# Substitutions in a nanobody against adenylyl-sulfate kinase

The target is adenylyl-sulfate kinase from Actinomycetes.

Target sequence: MRPLEFDAVWINGSVGTGKTTTAEAVGAELERLGVPGAVIDVDWLRRAWPAPAGDRFNEALARANIRAIAANFREHGARVIVSAGVIEAAAELGLVSDALAARRMLHVLLTLDPVVAAARLQARHGEDAGLEWHLRRHPELAGILDRAGFKDEVVVDTTRLSPDAAARAIVARVFPPTGTRITE

Starting nanobody, numbered sequentially along the chain: EVQLVESGGRLVRTGGSLRLSCAASGYTVSNYVMGWFRQAPGKEREVVAAIASKGSGAWYADSVKGRFTISRDNAKNTVYLQMNSLKPEDTAVYYCARTDIKRKGDIVQLDKIYWGQGTQVTVSS

Structure prediction before any mutation:
């Protein structure tokens, strides 16, 4: 088993950038390489109501659920946990890394040309009221993420990349840098 | 194949208004997300606005929000960009674009972007 640089990968990005699809592709690539792992869709871990005052998106609940689930995945033998979810502020990275019990977490920020994002959202949602909300939200959240002050994120532009291609690029970063050429 | 032809670009004064048109031929635009892009000299092409296939929603770059309006007339196979309160920074070649996607199961990805030839907008001080 090759040594791992990271034992957690967090896939961040605005609506329509393909966070869940990319996280699943990363998981599939890790599985193909024989790396034990798990995939978490954080949006499913926040879906409880009513939300408490002061935590409208159930961020504290989501972290508690991540902690419990990550502990189970690590005990099952997962060496890399791949998570899809929005992180709007740099301070939150430490909180989710702690919840994942991560030694070192790779933060991936997905970006996407807005016209392509609109086309993807239309294909997914059709022309209903959900589409209008997502068309407004995508650039709003992309701006928040751009201004968040992240320091060590790996930016992946998904405009022309398939999920499989994005996943291969991300997974290459999970391993230590090659100091010498190993393919001949 | 699809051919997009922009028109309406010209010289205008700061604070002025201008309406760009994009006429499509060969294929309809009625089922596609359409966009306007611009490229200033020495800069990369940037997205300005995008509109859903039936006009149910639109997106705007922060630099033009509140001043520009994208619209479409699917019966005329035409997309418009109304540009108000123009600034010298809006000087650029403006391009219309049709964004084609492809689906494989639940995966949606870019197939191709069809570009027009561009129309020059110059905003004088």
């Amino acid at each position: 088993m090759r040594p791992l640089e990271f034992d957690a990968v967090w896939i961040n990005g605005s609506v329509g950038t393909g966070k869940t699809t990319t996280a699943e592709a990363v998981g599939a690539e890790l599985e193909r390489l024989g790396v034990p792992g798990a995939v978490i869709d954080v949006d499913w871990l926040r879906r409880a109501w009513p939300a408490p005052a002061g935590d409208r998106f159930n961020e504290a609940l989501a972290r508690a659920n991540i902690r419990a689930i990550a502990a189970n995945f690590r005990e099952h033998g997962a060496r890399v946990i791949v998570s899809a979810g929005v992180i709007e502020a740099a301070a939150e990275l430490g909180l989710v890394s702690d919840a994942l019990a991560a030694r070192r977490m790779l933060h991936v920020l997905l970006t996407l040309d807005p016209v392509v994002a609109a086309a993807r959202l239309q294909a997914r949602h059709g022309e209903d009221a959900g589409l209008e909300w997502h068309l407004r939200r995508h650039p709003e959240l992309a701006g928040i993420l751009d201004r968040a002050g992240f320091k060590d994120e790996v930016v992946v532009d998904t405009t022309r990349l398939s999920p499989d291609a994005a996943a291969r690029a991300i997974v290459a970063r999970v391993f230590p840098p090659t100091g010498t050429r190993i393919t001949e | 194949e699809v051919q997009l032809v922009e028109s309406g670009g010209r010289l205008v004064r700061t604070g002025g208004s201008l309406r760009l048109s994009c006429a499509a031929s060969g294929y309809t635009v009625s089922n596609y997300v359409m966009g306007w892009f611009r490229q200033a000299p020495g800069k990369e092409r940037e997205v300005v606005a995008a509109i859903a296939s039936k006009g149910s929603g639109a997106w705007y770059a922060d630099s033009v929000k509140g001043r520009f309006t994208i619209s479409r007339d699917n019966a005329k196979n035409t997309v418009y960009l109304q540009m108000n309160s123009l600034k010298p920074e809006d000087t650029a070649v403006y391009y219309c674009a049709r964004t084609d996607i492809k689906r494989k199961g639940d995966i949606v990805q870019l197939d191709k972007i069809y570009w027009g030839q561009g129309t020059q907008v110059t905003v004088s001080s």

Every structure and outcome here is predicted, and none rests on a binding measurement.

## Step 1: Y32->S/R103->N

If Y32->S/R103->N is engineered into the nanobody, the target is predicted to find it a looser partner. In CDR3, R103 lies against target A123 and hydrogen-bonds to its backbone, while Y32 in CDR1 makes no steady contact. The variant cannot be placed reliably. Losing the arginine is a plausible cause, but the paired substitutions cannot be separated. The starting sequence remains the working design.

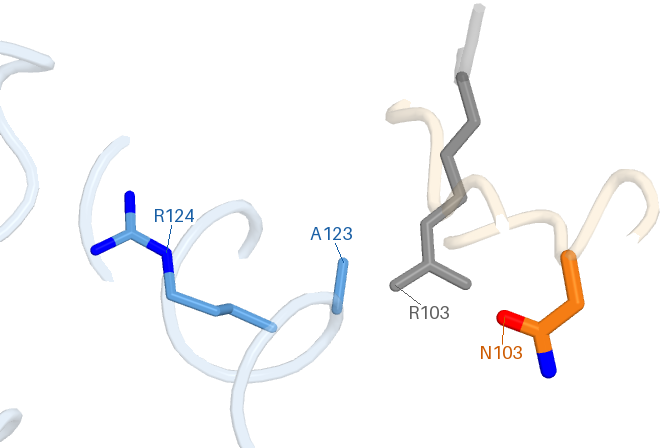
R103->N is overlaid on the earlier pose, with the old side chain gray, the new one orange, and target A123 and R124 blue. The close-ups each come from a single predicted structure, whose polar contacts are dashed; some don't hold up in repeat predictions, and the text doesn't count them.

## Step 2: T99->Y/Q109->L

T99->Y/Q109->L versus the working design gives a large predicted binding advantage to the variant. In CDR3, T99 touches target V116 and A119; tyrosine instead reaches target D113, V115 and V116, hydrogen-bonding to the aspartate. L109 keeps glutamine's contact with target S162 and adds target L161.

The pose shifts, taking binder V33 off the target. Added hydrophobic packing may explain the gain, though neither substitution can take sole credit. Both are carried forward.

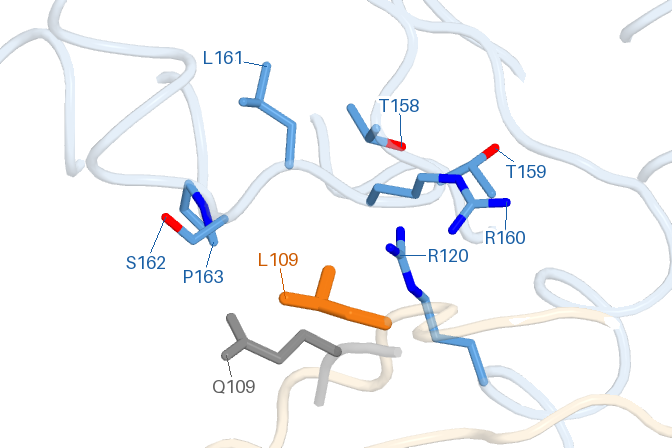
Q109->L is shown with target R120 and T158 through P163.

## Step 3: V108->W/L110->Q

The computed verdict on V108->W/L110->Q is greatly reduced binding. In CDR3, W108 retains valine's backbone hydrogen bond to target R120 but trades target A119 for A123. Q110 keeps leucine's contacts with target V116, T159 and R160. The pose moves, and binder Y99 loses target D113. Either added bulk or added polarity could be responsible, and the pair is dropped.

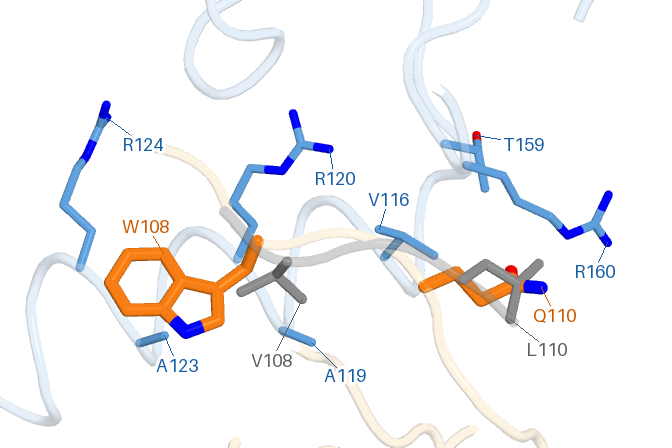
V108->W/L110->Q is shown with target V116, R120, A123, T159 and R160.

## Step 4: A52->L

In predicted binding, A52->L makes the nanobody superior to the working design. This CDR2 alanine only grazes target Q122, whereas leucine rests against both A118 and Q122 on the target helix. Binder W59 gives up target A118, but the longer side chain seems to fill available space. L52 is kept.

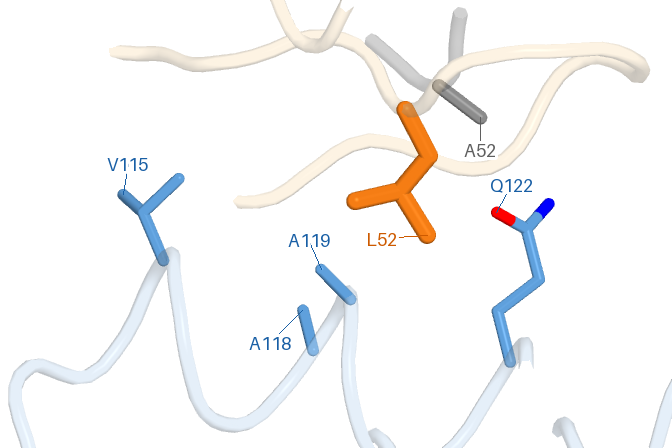
A52->L is shown with target V115, A118, A119 and Q122.

## Step 5: L110->Q

With L110->Q alone, the target is expected to find the nanobody a far looser partner. L110 sits against target V116, T159 and R160, and its backbone hydrogen-bonds to that of target T159. The glutamine variant has no dependable pose. A polar amide probably suits this site poorly, which could also account for much of the loss in step 3. Leucine stays.

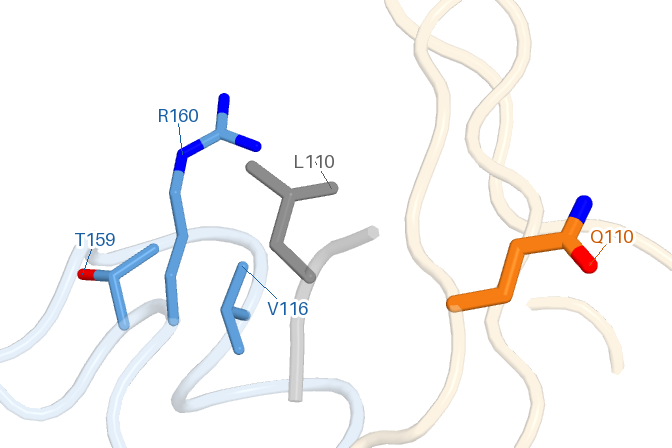
L110->Q is overlaid on the earlier pose beside target V116, T159 and R160.

## Step 6: L109->D

Comparing L109->D with the working design, modelled binding strongly favors the working design. Aspartate exchanges leucine's packing against target L161 and S162 for a salt bridge to target R120, and binder I107 loses target P163. The charge pair apparently cannot repay the lost packing and the cost of stripping water from a carboxylate. L109 is retained.

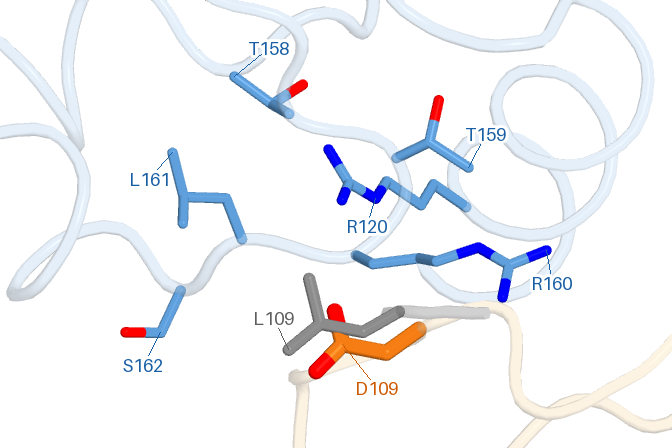
L109->D is shown with target R120 and T158 through S162.

## Step 7: Y99->I

The verdict on Y99->I is much weaker predicted binding. In the current model, tyrosine rests on target V115, and isoleucine does the same. Binder I101 and I107 even gain contacts with target A119 and T21, respectively, so the contacts do not explain the loss. The flat aromatic ring may fit better than a branched chain. Y99 stays.

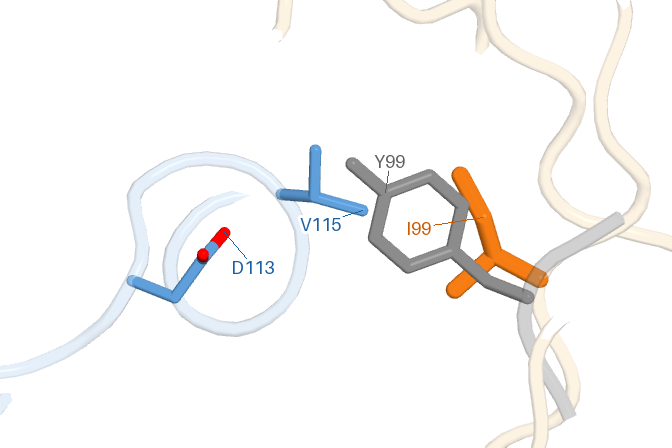
Y99->I is shown with target D113 and V115.

## Step 8: I101->L

For binding the target, I101->L is predicted to make the nanobody superior to the working design. This CDR3 position is peripheral: isoleucine brushes target A119, and leucine brushes target V116 and A119. Elsewhere, binder K104 gains target S162 and binder I107 gains target T21 and R120, while binder V108 loses target A119. The benefit may be indirect, with altered branching letting the loop settle differently. L101 joins the working design.

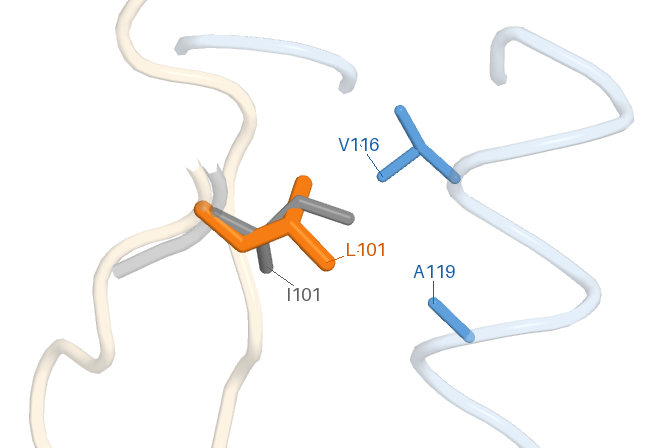
I101->L is shown with target V116 and A119.

## Step 9: L52->T/L110->P

If L52->T/L110->P is introduced, the predicted result is a much looser partner. L52 covers target A118, A119 and Q122, and L110 hydrogen-bonds to the backbone of target T159. No reliable placement emerges for the variant. Threonine has less reach, while proline constrains the backbone and lacks an amide hydrogen, so either could contribute. Neither is kept.

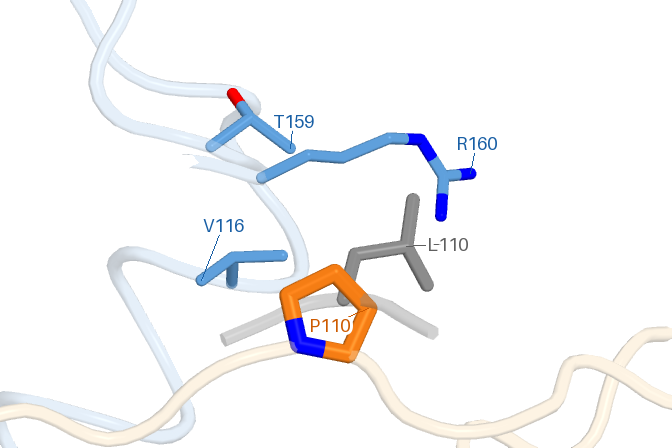
L110->P is shown with target V116, T159 and R160.

## Step 10: L110->R

L110->R versus the working design leaves a large computed binding advantage with the working design. Arginine preserves leucine's three target neighbors and its backbone hydrogen bond, but brings positive charge close to target R160. Binder L52 also loses target A119, and binder K104 loses target S162. Repulsion probably adds to the cost of replacing a nonpolar side chain. The substitution is discarded.

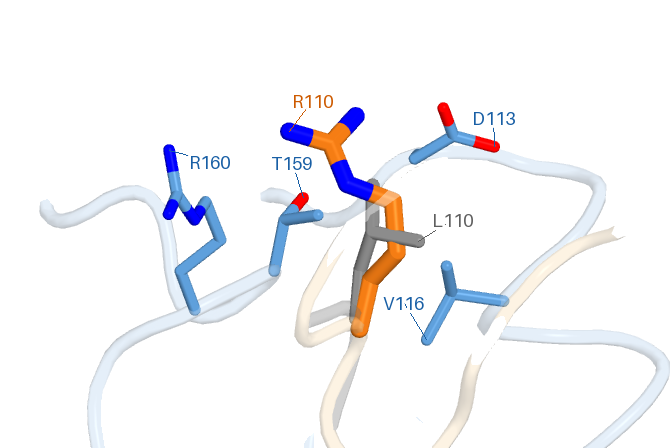
L110->R is shown with target D113, V116, T159 and R160.

## Step 11: V108->L

The modelled verdict on V108->L is essentially unchanged binding. Both residues lie against target R120 and hydrogen-bond to it through their backbone. Leucine adds target A119 while binder I107 loses target T21, changes that may offset each other. The working design keeps valine.

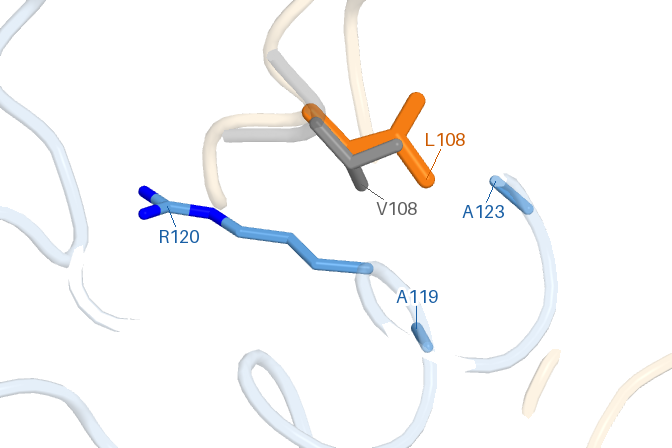
V108->L is shown with target A119, R120 and A123.

## Step 12: A50->M

In expected binding, A50->M makes the nanobody far inferior to the working design. This CDR2 alanine touches target V115, and methionine extends to target A118 as well. Binder Y99 regains its hydrogen bond to target D113, but binder L52, W59 and I107 lose target A119, V115 and T21, respectively. The larger side chain may crowd an already snug region. Alanine stays.

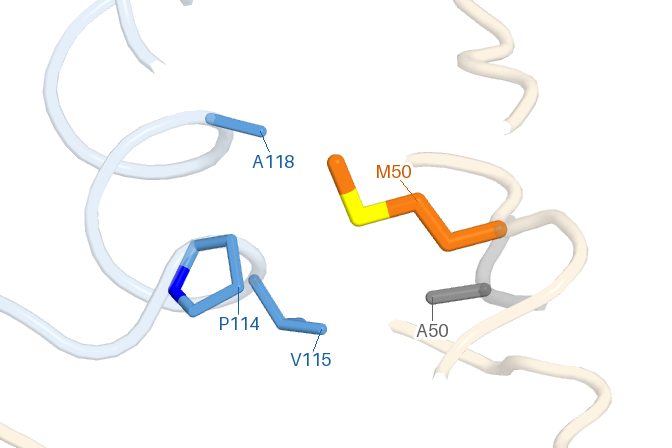
A50->M is shown with target P114, V115 and A118.

## Step 13: A50->R/L109->P

With A50->R/L109->P, the target is predicted to find the nanobody a far looser partner. A50 meets target V115, and L109 now spans target R160, L161 and S162; the variant's placement is too uncertain to assign contacts. Arginine may crowd the helix and proline may distort CDR3, but their effects are not isolated. Both are dropped.

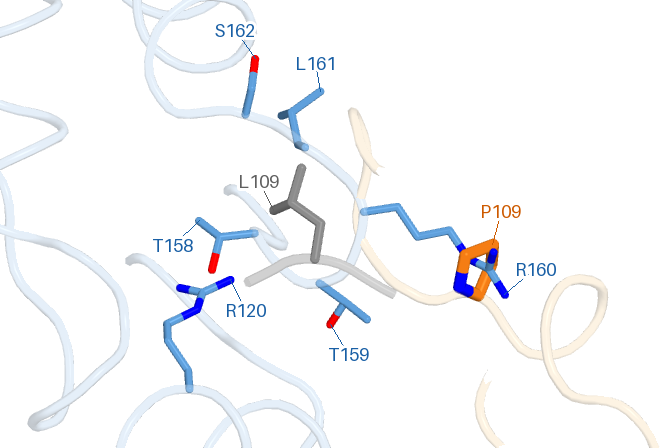
L109->P is overlaid on the earlier pose beside target R120 and T158 through S162.

## Step 14: Y99->S

Between Y99->S and the working design, predicted binding heavily favors the working design. Serine hardly reaches target V115, where tyrosine rests. That valine also exchanges its contacts with binder V47 and A50 for binder V33 and F37, suggesting that removing the ring unsettles the surrounding packing. Tyrosine is retained.

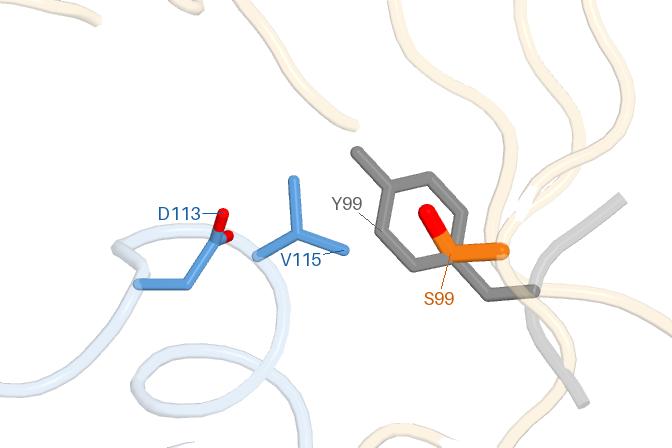
Y99->S is shown with target D113 and V115.

## Step 15: Y99->R

The computed verdict on Y99->R is sharply reduced binding. Arginine maintains contact with target V115 and forms a salt bridge to target D113, but binder L110 loses target V116 and binder K104 loses target S162. Together with isoleucine and serine, this suggests that tyrosine's shape matters more than a complementary charge. The working design is unchanged.

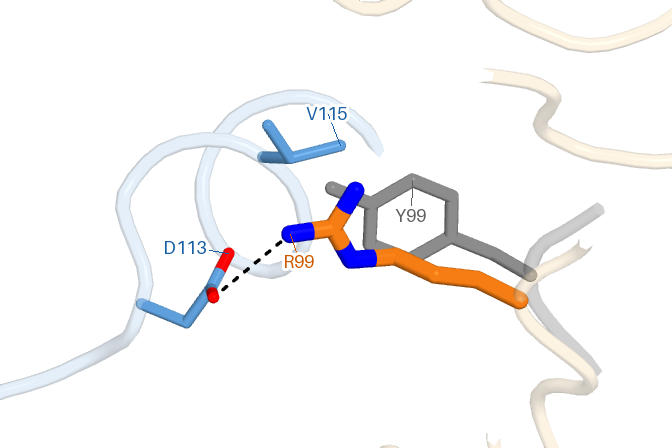
Y99->R is shown with target D113 and V115.

## Step 16: K104->D

In predicted binding, K104->D leaves the nanobody on par with the working design. Both CDR3 side chains touch target S162, and aspartate adds a hydrogen bond to it, while binder L52 loses target A119. Tolerance of a charge reversal suggests that charge matters little here. Lysine stays.

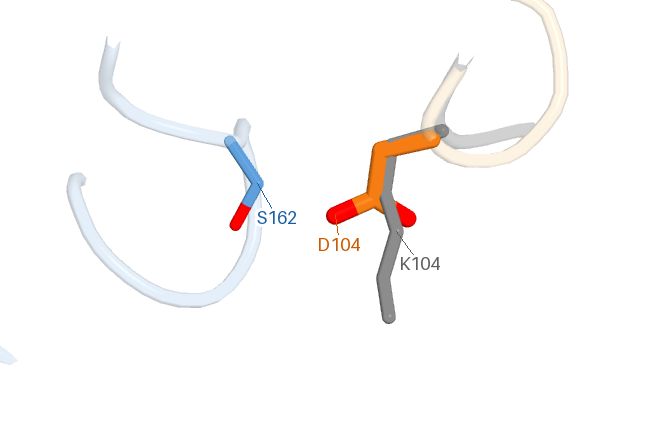
K104->D is shown with target S162.

## Step 17: L110->Y

If L110->Y is built in, the nanobody is expected to become a much looser partner. Tyrosine keeps the backbone hydrogen bond and the contacts with target T159 and R160, but loses target V116. CDR2 gains some contacts, while binder L52, K104 and I107 each lose one. The ring seems unable to reproduce leucine's fit between the target's helix and loop, and it is not adopted.

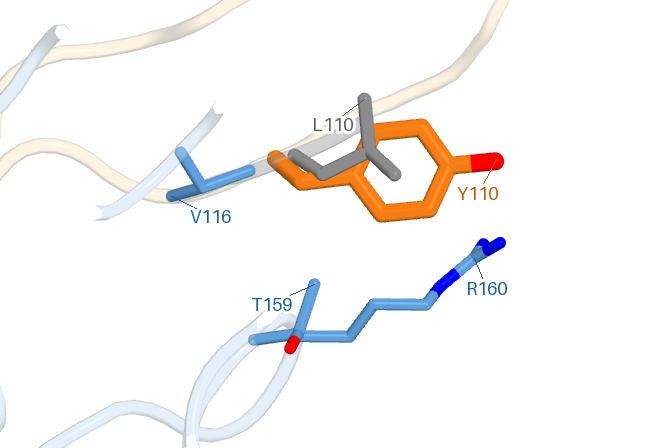
L110->Y is shown with target V116, T159 and R160.

## Step 18: V108->D

V108->D versus the working design gives the modelled binding advantage to the working design. The backbone hydrogen bond to target R120 survives, but valine's packing against that residue disappears and no salt bridge replaces it. Binder I107 also loses target T21. Since leucine is tolerated here, nonpolar contact appears more useful than opposite charge. Valine stays.

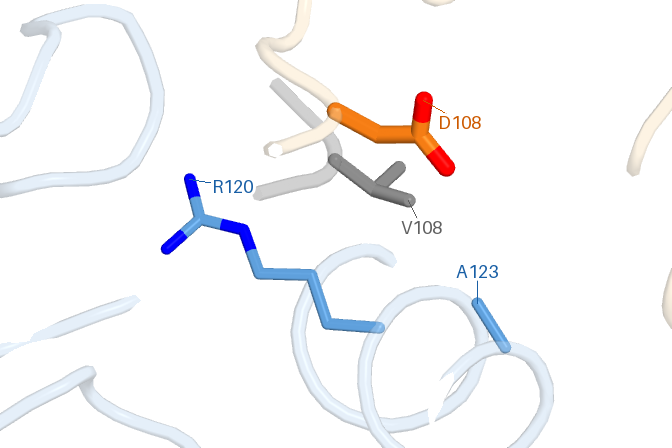
V108->D is shown with target R120 and A123.

## What the target wants from a binder

The best design overall carries A52->L/T99->Y/I101->L/Q109->L. It is predicted to bind far better than the start, with a confidently modelled interface.

Final sequence: EVQLVESGGRLVRTGGSLRLSCAASGYTVSNYVMGWFRQAPGKEREVVAAILSKGSGAWYADSVKGRFTISRDNAKNTVYLQMNSLKPEDTAVYYCARYDLKRKGDIVLLDKIYWGQGTQVTVSS

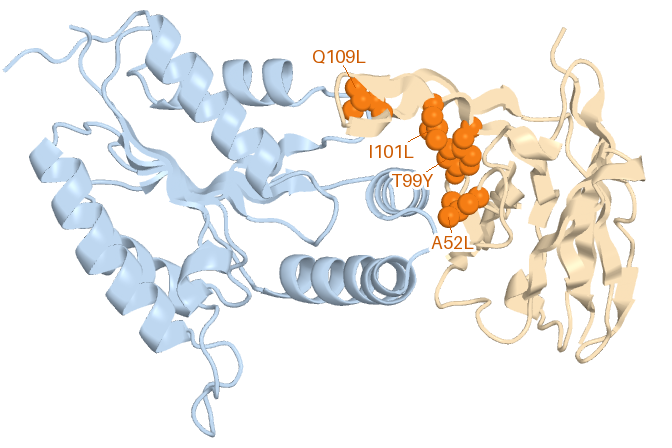
The final complex shows the target in pale blue and the nanobody in pale orange, with the substituted side chains as orange spheres.

The predictions favor closely fitted, mostly nonpolar packing across the target helix from P114 to Q122 and the target loop from T159 to S162. Against the helix, they favor a small alanine at binder position 50, tyrosine at 99 and leucine at 52. Binder V47 and W59 complete the cluster around target V115.

In CDR3, they favor leucines at 109 and 110 against the target loop, with a backbone hydrogen bond from 110 to target T159. Valine or leucine suits position 108 beside target R120, and binder I107 extends the interface to target T21 and P163. Leucine is preferred to isoleucine at binder position 101, perhaps indirectly, while 104 accepts lysine or aspartate.

The predictions disfavor bulk at binder position 50, aspartate at 108 or 109, and every tested replacement of Y99 or L110. Prolines at 109 and 110 are suspect, though each is tested only in a pair. Neither new salt bridge, to target D113 or R120, makes up in predicted binding for the well-fitted side chain it replaces.